The surface this nanobody covers on its target, a NIPSNAP domain-containing protein from Alphaproteobacteria, is made of helices lying beside strands, with a short loop at one edge. It mixes isoleucines and aromatic rings with polar and charged side chains.

Target sequence: MIIEHRTYKIKPGKLNLLMDLYEKEGMAVHKEILGNQIGYFYTEIGPLNEIVHLYGYESLDDRAKRRKKLSQNEVWQKYITKAIDLIEYQESKILLPADFSAIK

Starting nanobody: QVQLVESGGGMVQPGGSLRLSCAASGFSIGEYLMSWVRRAPGKGPEWVSTIYEGFALLNYADSVKGRFTISRDNAKNTLYLQMNSLKPEDTALYYCAARSFGAKLPHWGQGTQVTVSS

Modelled complex:
């Protein structure tokens, strides 16, 4: 399994708004199409207004196929069009789990 | 230097199809919000479609939804607009636009002319 680690920096004062919007309008379709959301977290202490979320995929090809399907989903597009205005910056990296990791 | 070069425009009858291309250099199109914008004679710019991998974004203006398809080829660093069921109202100069996420202003190409007439 490969892991995608995504970090979003949220505009000041918009964190709860984004999380609420995601839960109500984007979460169901997102989890269904991508198939393996490992976790969705926000900062309590440290850099404020950040969301960290982790996704598992079988491969980069699996990730590409699932993300293409997501981009073609109208429920997702309605959600993300609203959500993008709340996000200041984003980054992503692909991780490999160590052999000793509890998540592999 | 960011450069965008559109091609594939031309004259076509109503109901016809065209495929526009936008060759990009100086950046990777997979990391940018890539858009098509058109300007009809005597009118201001009208947004047509945007694609962005970062949020799995794929969006269309209502006037073209179901008829136009935006796509990209990261290996060729090229953006496409497949235009089907063309109407006289689609006659316009079509521009490719590129913006990094968070930037205020896009970079523009020179445009390619699409003319739909019998």

Residues are numbered sequentially along each chain, not by an antibody scheme. Every structure and change in binding described here is a computer prediction, not an experimental observation. Each trial ranks a variant against the incumbent, the best design so far, and its swaps are kept only if it takes over that role. All swaps are in the binder.

How does L58T fare in trial 1? Leu58, in CDR2, rests against the target's Ser71 and Gln72 and makes a backbone hydrogen bond to Gln77.

Result: The calculation strongly disfavors it, and the starting design remains the incumbent. The variant cannot be placed on the target with confidence, so its contacts are unknown. Threonine is shorter, more polar and branched next to the backbone, any of which might unsettle this stretch.

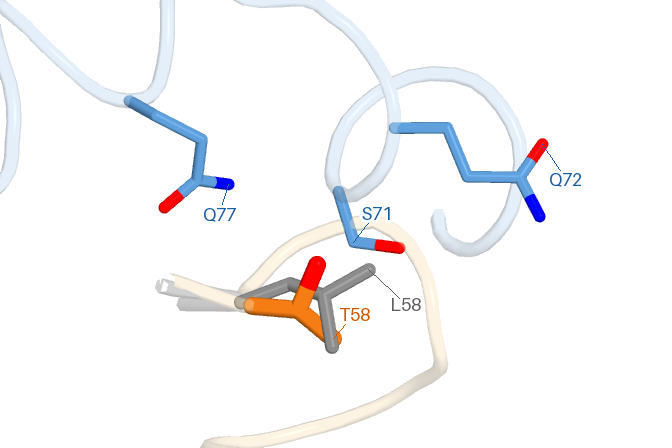
L58T overlaid on the incumbent's pose near target Ser71, Gln72 and Gln77, with the old side chain gray, the new one orange and target residues blue. These views use one predicted model apiece and draw its polar contacts as dashes; some don't hold up in repeat predictions, and the text doesn't count them.

What does L57N/F101I do in trial 2? Leu57 in CDR2 only grazes the target's Gln77, Ile80, Thr81 and Ile84, while Phe101 in CDR3 lies against the target's Ile84, Ile87 and Tyr89.

Result: The pair is heavily disfavored, and no reliable complex emerges. A polar amide near the isoleucines may be costly, or the branched Ile101 may fit badly; the two effects cannot be separated.

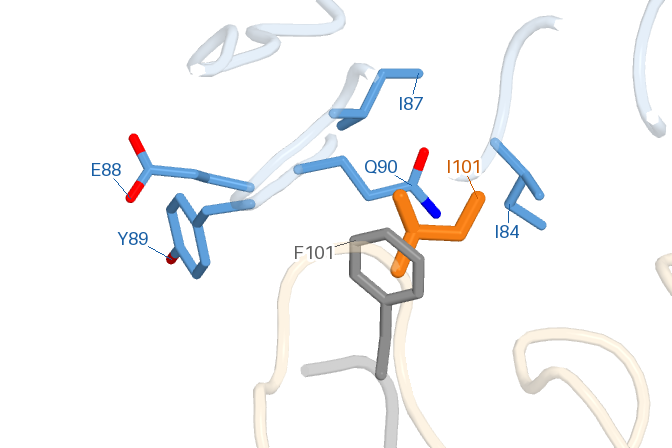
F101I beside target Ile84, Ile87 and Tyr89.

Trial 3 makes two conservative swaps, E53D/L58I. In CDR2, Glu53 forms a salt bridge with target Arg63 and a backbone hydrogen bond to Arg67, and Leu58 meets target Ser71, Gln72 and Gln77. Where does the variant rank?

Result: It is disfavored by a wide margin, with no dependable pose. Aspartate keeps the charge but shortens its reach, and isoleucine branches next to the backbone as threonine does. Either could be responsible.

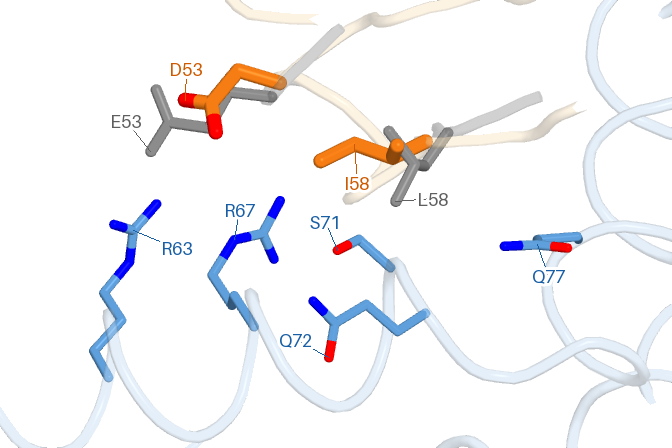
E53D/L58I with target Arg63, Arg67, Ser71, Gln72 and Gln77.

What follows from F55W/F101R in trial 4? Phe55 in CDR2 nestles among the target's Tyr8, Ile80, Ile84, Ile87 and Gln90, with a backbone hydrogen bond to Trp76. The binder's Phe101 covers the adjoining patch around target Tyr89.

Result: The calculation sharply disfavors the combination and leaves its placement uncertain. Tryptophan may be too bulky for the pocket, and arginine brings a charge to a largely nonpolar patch.

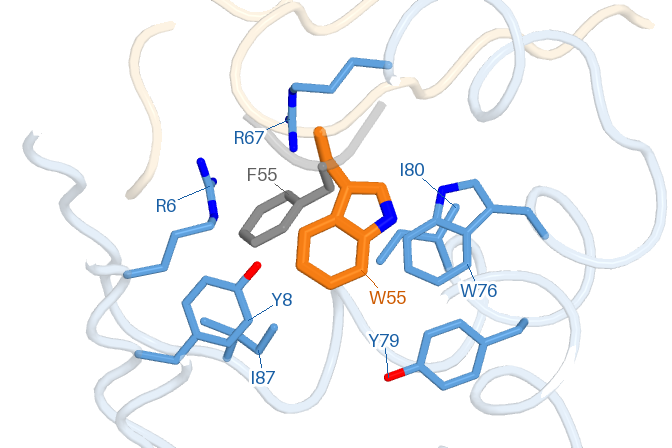
F55W overlaid on the incumbent's pose, near target Tyr8, Trp76, Ile80 and Ile87.

In trial 5, L58S puts a small hydroxyl side chain where the binder's leucine leans on target Ser71 and Gln72. How does it compare?

Result: It is disfavored, though less severely than threonine. Ser58 keeps the backbone hydrogen bond to target Gln77 but loses the packing. This suggests that leucine's bulk helps, and that threonine's branching carries a separate cost.

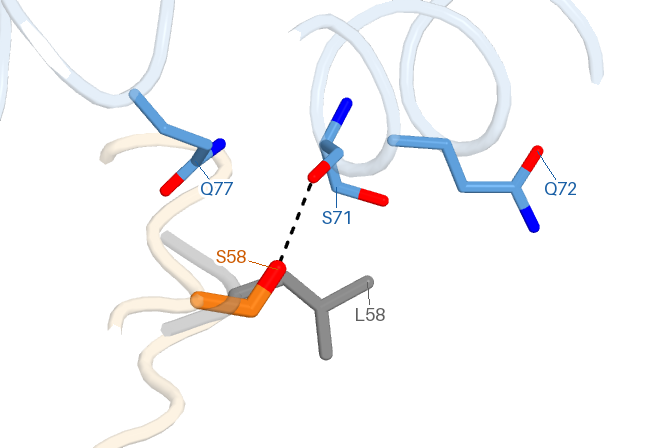
L58S beside target Ser71, Gln72 and Gln77.

What happens in trial 6, when F55T/F101V replaces both binder rings that touch target Ile84 and Ile87 with small, branched side chains?

Result: The variant is strongly disfavored and has no trustworthy pose. Both swaps remove nonpolar surface, which probably leaves the target's isoleucines poorly covered.

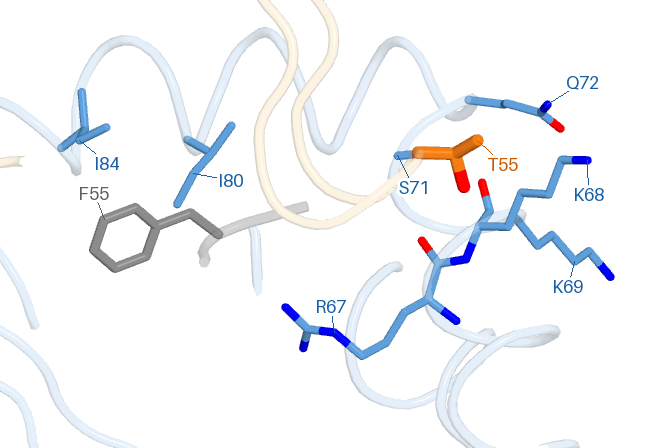
F55T overlaid on the incumbent's pose, with target Arg67, Ser71, Ile80 and Ile84.

Trial 7 is L58P, at the CDR2 leucine that touches target Ser71 and Gln72 and bonds through its backbone to Gln77. What does proline do here?

Result: Proline is heavily disfavored, and the model settles on no clear arrangement. Its ring restricts the backbone and removes the amide hydrogen, either of which could disrupt the bond to Gln77.

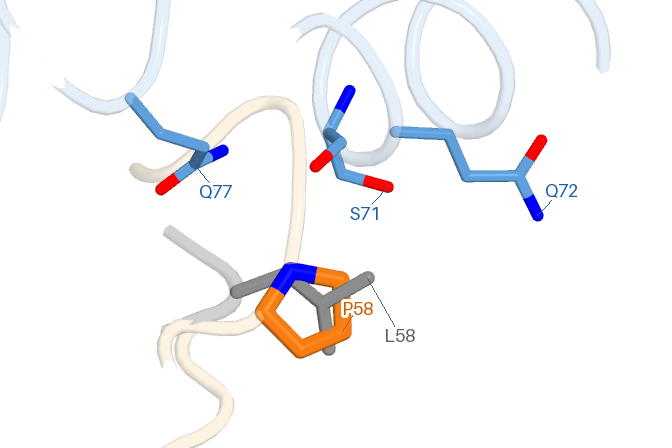
L58P overlaid on the incumbent's pose, near target Ser71, Gln72 and Gln77.

How does F55L/L57Q rank in trial 8? The binder's Phe55 fills the pocket between target Tyr8 and the isoleucines, and its Leu57 brushes the helix carrying target Ile80.

Result: The calculation disfavors it by a large margin, without a credible complex to inspect. Leucine may underfill the pocket, and glutamine may be too polar for the helix face, but neither swap is tested alone.

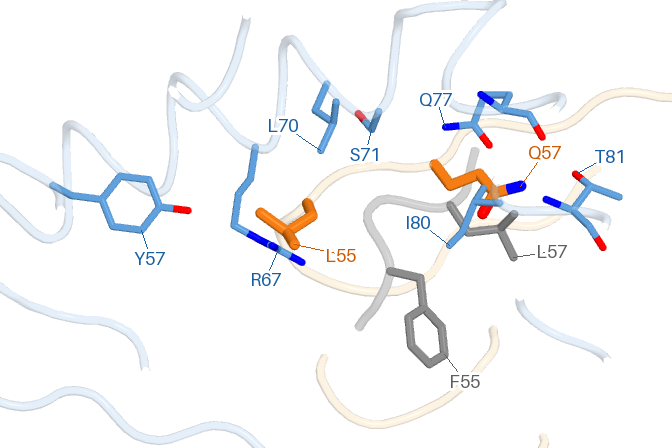
F55L/L57Q overlaid on the incumbent's pose, with target Leu70, Gln77, Ile80 and Thr81.

Trial 9 brings A56D/L58I. Ala56 in CDR2 tucks against target Leu70 and Ser71, with backbone hydrogen bonds to Trp76 and Gln77, and the binder's Leu58 also meets Ser71 and Gln77. What is the effect?

Result: These swaps are strongly disfavored, and the binder's position is unresolved. Aspartate would probably bury a charge in a tight space, while isoleucine again puts a branch near the backbone at position 58.

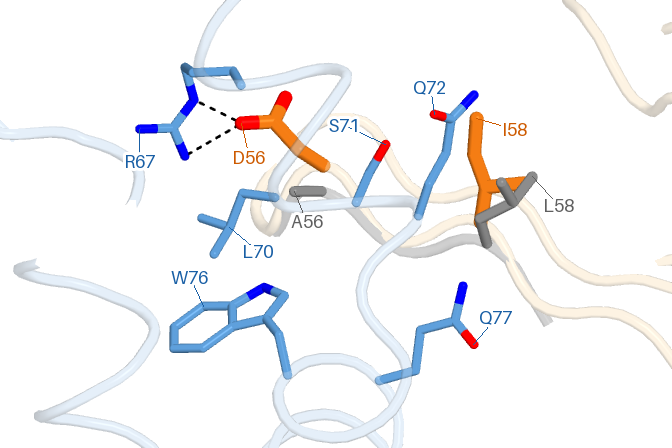
A56D/L58I among target Leu70, Ser71, Trp76 and Gln77.

What comes of G54L/L58Q in trial 10? Gly54 in CDR2 makes a backbone hydrogen bond to target Arg6, and Leu58 lies against target Ser71 and Gln72.

Result: The pair is disfavored, so the starting design is still the incumbent. The Leu54 backbone bonds to target Arg6 and Arg67, while Gln58 retains only the backbone bond to Gln77. The binder's Tyr52 gains packing against target Ile84 but loses its hydrogen bond to Gln90, and its Leu57 settles onto target Ile80. The loss at position 58 may outweigh the gains, though the swaps are not separated.

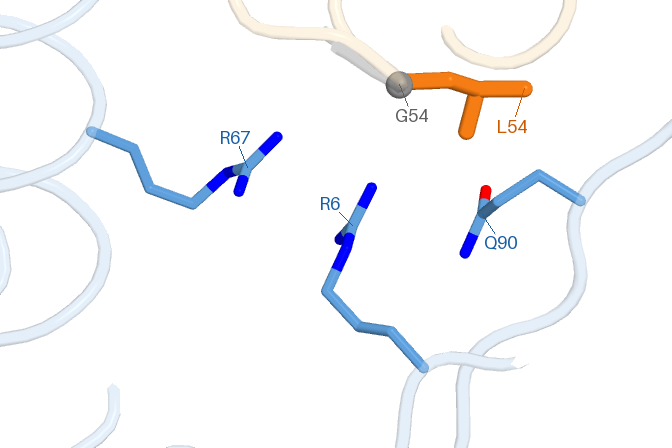
G54L with target Arg6, Arg67 and Gln90.

What comes of L33I/G54P in trial 11? Leu33 in CDR1 has no steady contact with the target, and Gly54 bonds through its backbone to target Arg6.

Result: The calculation favors the pair, and this variant becomes the incumbent. Ile33 reaches target Ile84, and the Pro54 backbone bonds to both Arg6 and Arg67. The binder's Tyr52, Leu57 and Phe101 gain packing against target Ile84, Ile80 and Gln90, respectively. Proline may hold CDR2 in a suitable shape while isoleucine extends the nonpolar contact, but neither can be credited alone.

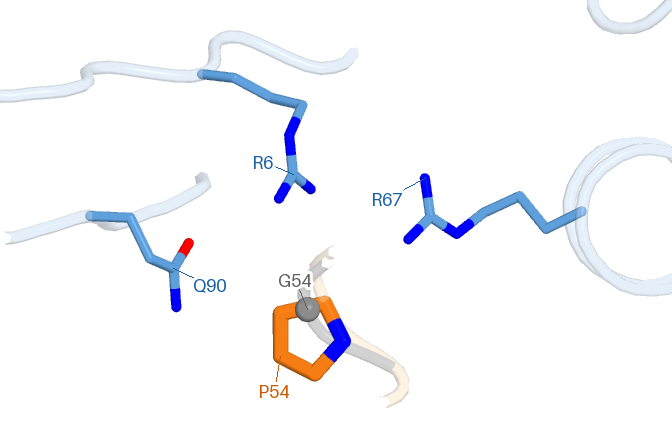
G54P with target Arg6, Arg67 and Gln90.

In the incumbent, the binder's Leu57 now rests on target Ile80. How does L57T fare in trial 12?

Result: It is sharply disfavored. Thr57 only skims target Gln77 and Ile80. The binder's Ile33 and Tyr52 also lose their packing against target Ile84, as does its Phe101 against Gln90. Leucine's length may help seat all three binder loops.

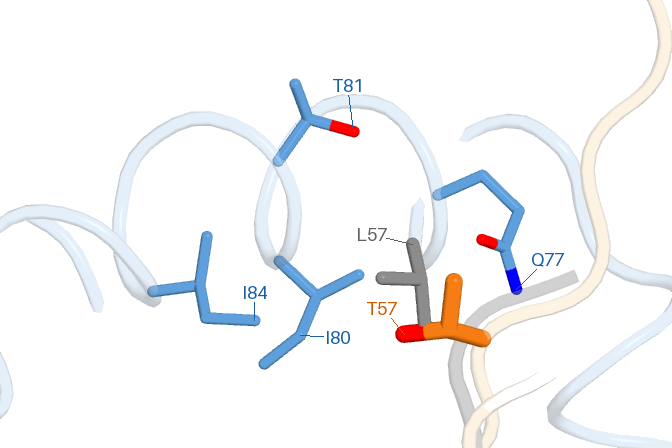
L57T beside target Gln77, Ile80, Thr81 and Ile84.

And what of L57H in trial 13, which offers target Ile80 a polar ring in place of that leucine?

Result: Histidine is disfavored, but by less than threonine. It lies against target Ile80 and Thr81 and hydrogen-bonds to Gln77, so the contacts alone do not explain the drop. The cost of drawing a polar ring out of water is one possibility.

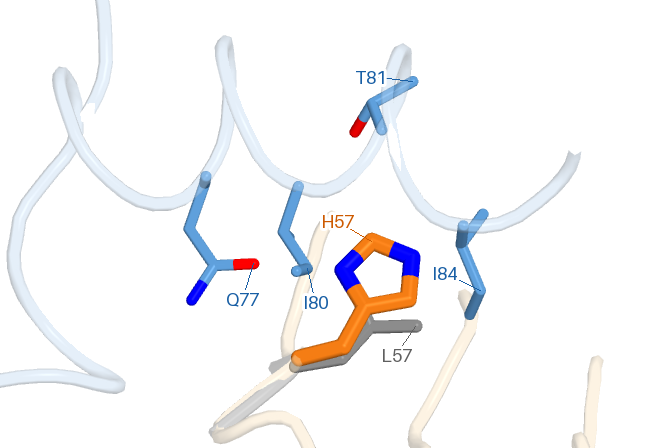
L57H beside target Gln77, Ile80, Thr81 and Ile84.

Trial 14 is F101L. The incumbent's Phe101 spreads from CDR3 across target Ile84, Ile87, Glu88, Tyr89 and Gln90. How does a smaller nonpolar side chain compare?

Result: Leucine is favored, and it joins L33I/G54P in the incumbent. It touches the same target residues as the ring did. Elsewhere, the binder's Arg99 gains a salt bridge with target Asp85 and its Pro54 meets target Gln90, while its Tyr52 loses the hydrogen bond to Gln90. The smaller side chain may let CDR3 settle more comfortably while keeping the patch covered.

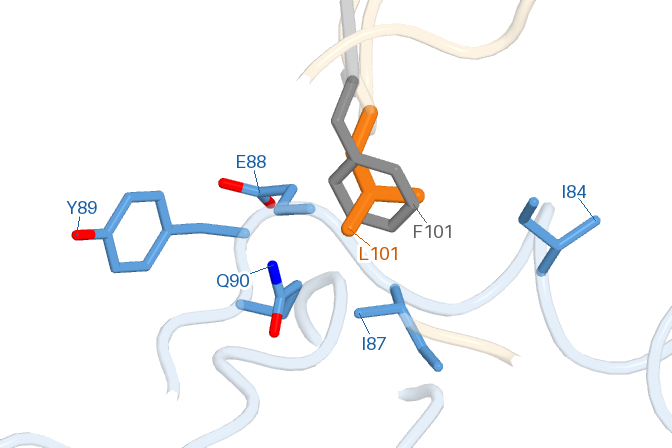
F101L against target Ile84, Ile87, Glu88, Tyr89 and Gln90.

What does N59D change in trial 15? Asn59 in CDR2 hydrogen-bonds to target Thr81 in the starting design, but in the incumbent it only grazes Gln77 and Thr81.

Result: The calculation is essentially indifferent, and the swap is not kept. Asp59 rests against Thr81 without forming a salt bridge, which suggests a peripheral position where the charge matters little.

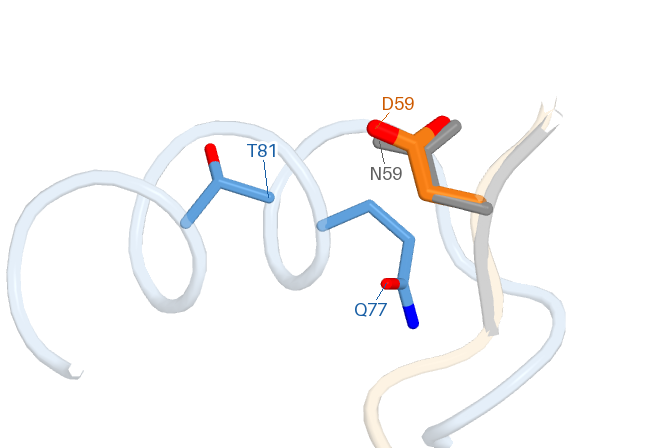
N59D near target Gln77 and Thr81.

Where does F55M/L101K land in trial 16? The binder's Phe55 occupies the pocket lined by target Tyr8 and the isoleucines, and its Leu101 covers target Ile84 and Ile87 through Gln90.

Result: The pair is strongly disfavored. Met55 keeps all of the ring's partners, while Lys101 lies against Ile84 and Ile87 and hydrogen-bonds to Gln90, leaving Glu88 and Tyr89. The binder's Tyr52 regains its bond to Gln90, and its Ala56 gains packing against target Trp76. A charge on the nonpolar patch is a plausible cause, though methionine's flexibility could contribute.

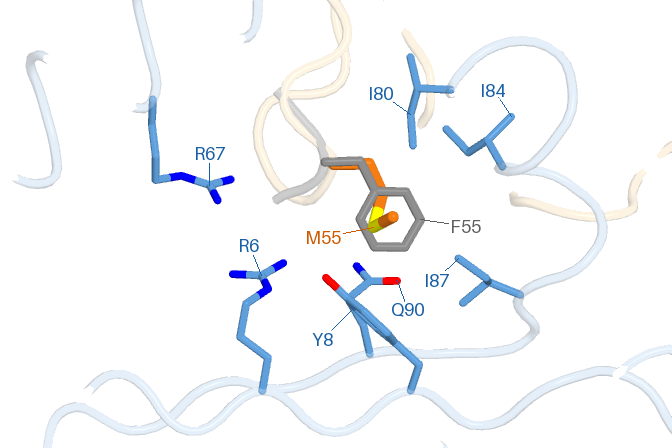
F55M among target Tyr8, Ile80, Ile84, Ile87 and Gln90.

Trial 17 makes L101K alone, replacing the binder leucine that spans target Ile84 and Ile87 through Gln90. How does it rank?

Result: Lysine by itself is heavily disfavored, and the incumbent stands. Lys101 trades the packing for hydrogen bonds to the backbone of Ile84 and Ile87. The binder's Tyr52 and Pro54 lose their packing against target Ile84 and Gln90, respectively, although its Ala56 gains some against Trp76. The new bonds apparently cannot repay the lost nonpolar contact. Lysine could thus account for trial 16, leaving methionine's own effect unknown.

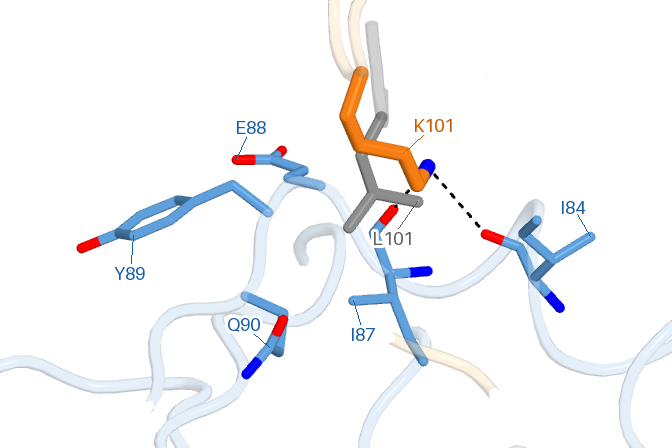
L101K against target Ile84, Ile87, Glu88, Tyr89 and Gln90.

The best design of the series carries L33I/G54P/F101L. The calculation strongly favors it over the start and models its interface with confidence.

Final nanobody: QVQLVESGGGMVQPGGSLRLSCAASGFSIGEYIMSWVRRAPGKGPEWVSTIYEPFALLNYADSVKGRFTISRDNAKNTLYLQMNSLKPEDTALYYCAARSLGAKLPHWGQGTQVTVSS

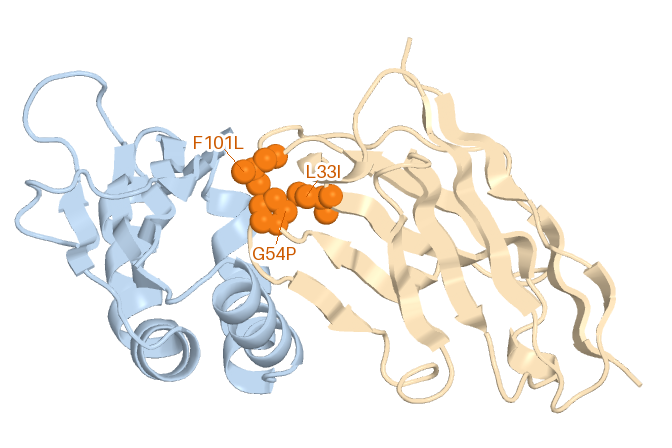
The whole final complex, with the target pale blue, the binder pale orange and the side chains of L33I/G54P/F101L as orange spheres.

Against this target, the predictions favor a binder that covers Ile80, Ile84 and Ile87 with nonpolar side chains and offers backbone hydrogen bonds to Arg6, Arg67, Trp76 and Gln77. The binder's CDR2 carries most of this interface. Its preferred form has phenylalanine in the pocket at 55, a small alanine at 56, and leucines at 57 and 58. Single swaps support both leucines, whereas the evidence at 55 and 56 comes only from pairs. Proline at 54 and isoleucine at 33 are favored together.

In CDR3, position 101 does best with a medium-sized nonpolar side chain, leucine ranking above phenylalanine. Charges appear best placed where they have partners, as in the final model, where binder Glu53 pairs with target Arg67 and binder Arg99 with target Asp85. Binder position 59 accepts asparagine or aspartate. The predictions argue against a positive charge at 101, a short or polar residue at 57, and serine, proline or branching next to the backbone at 58.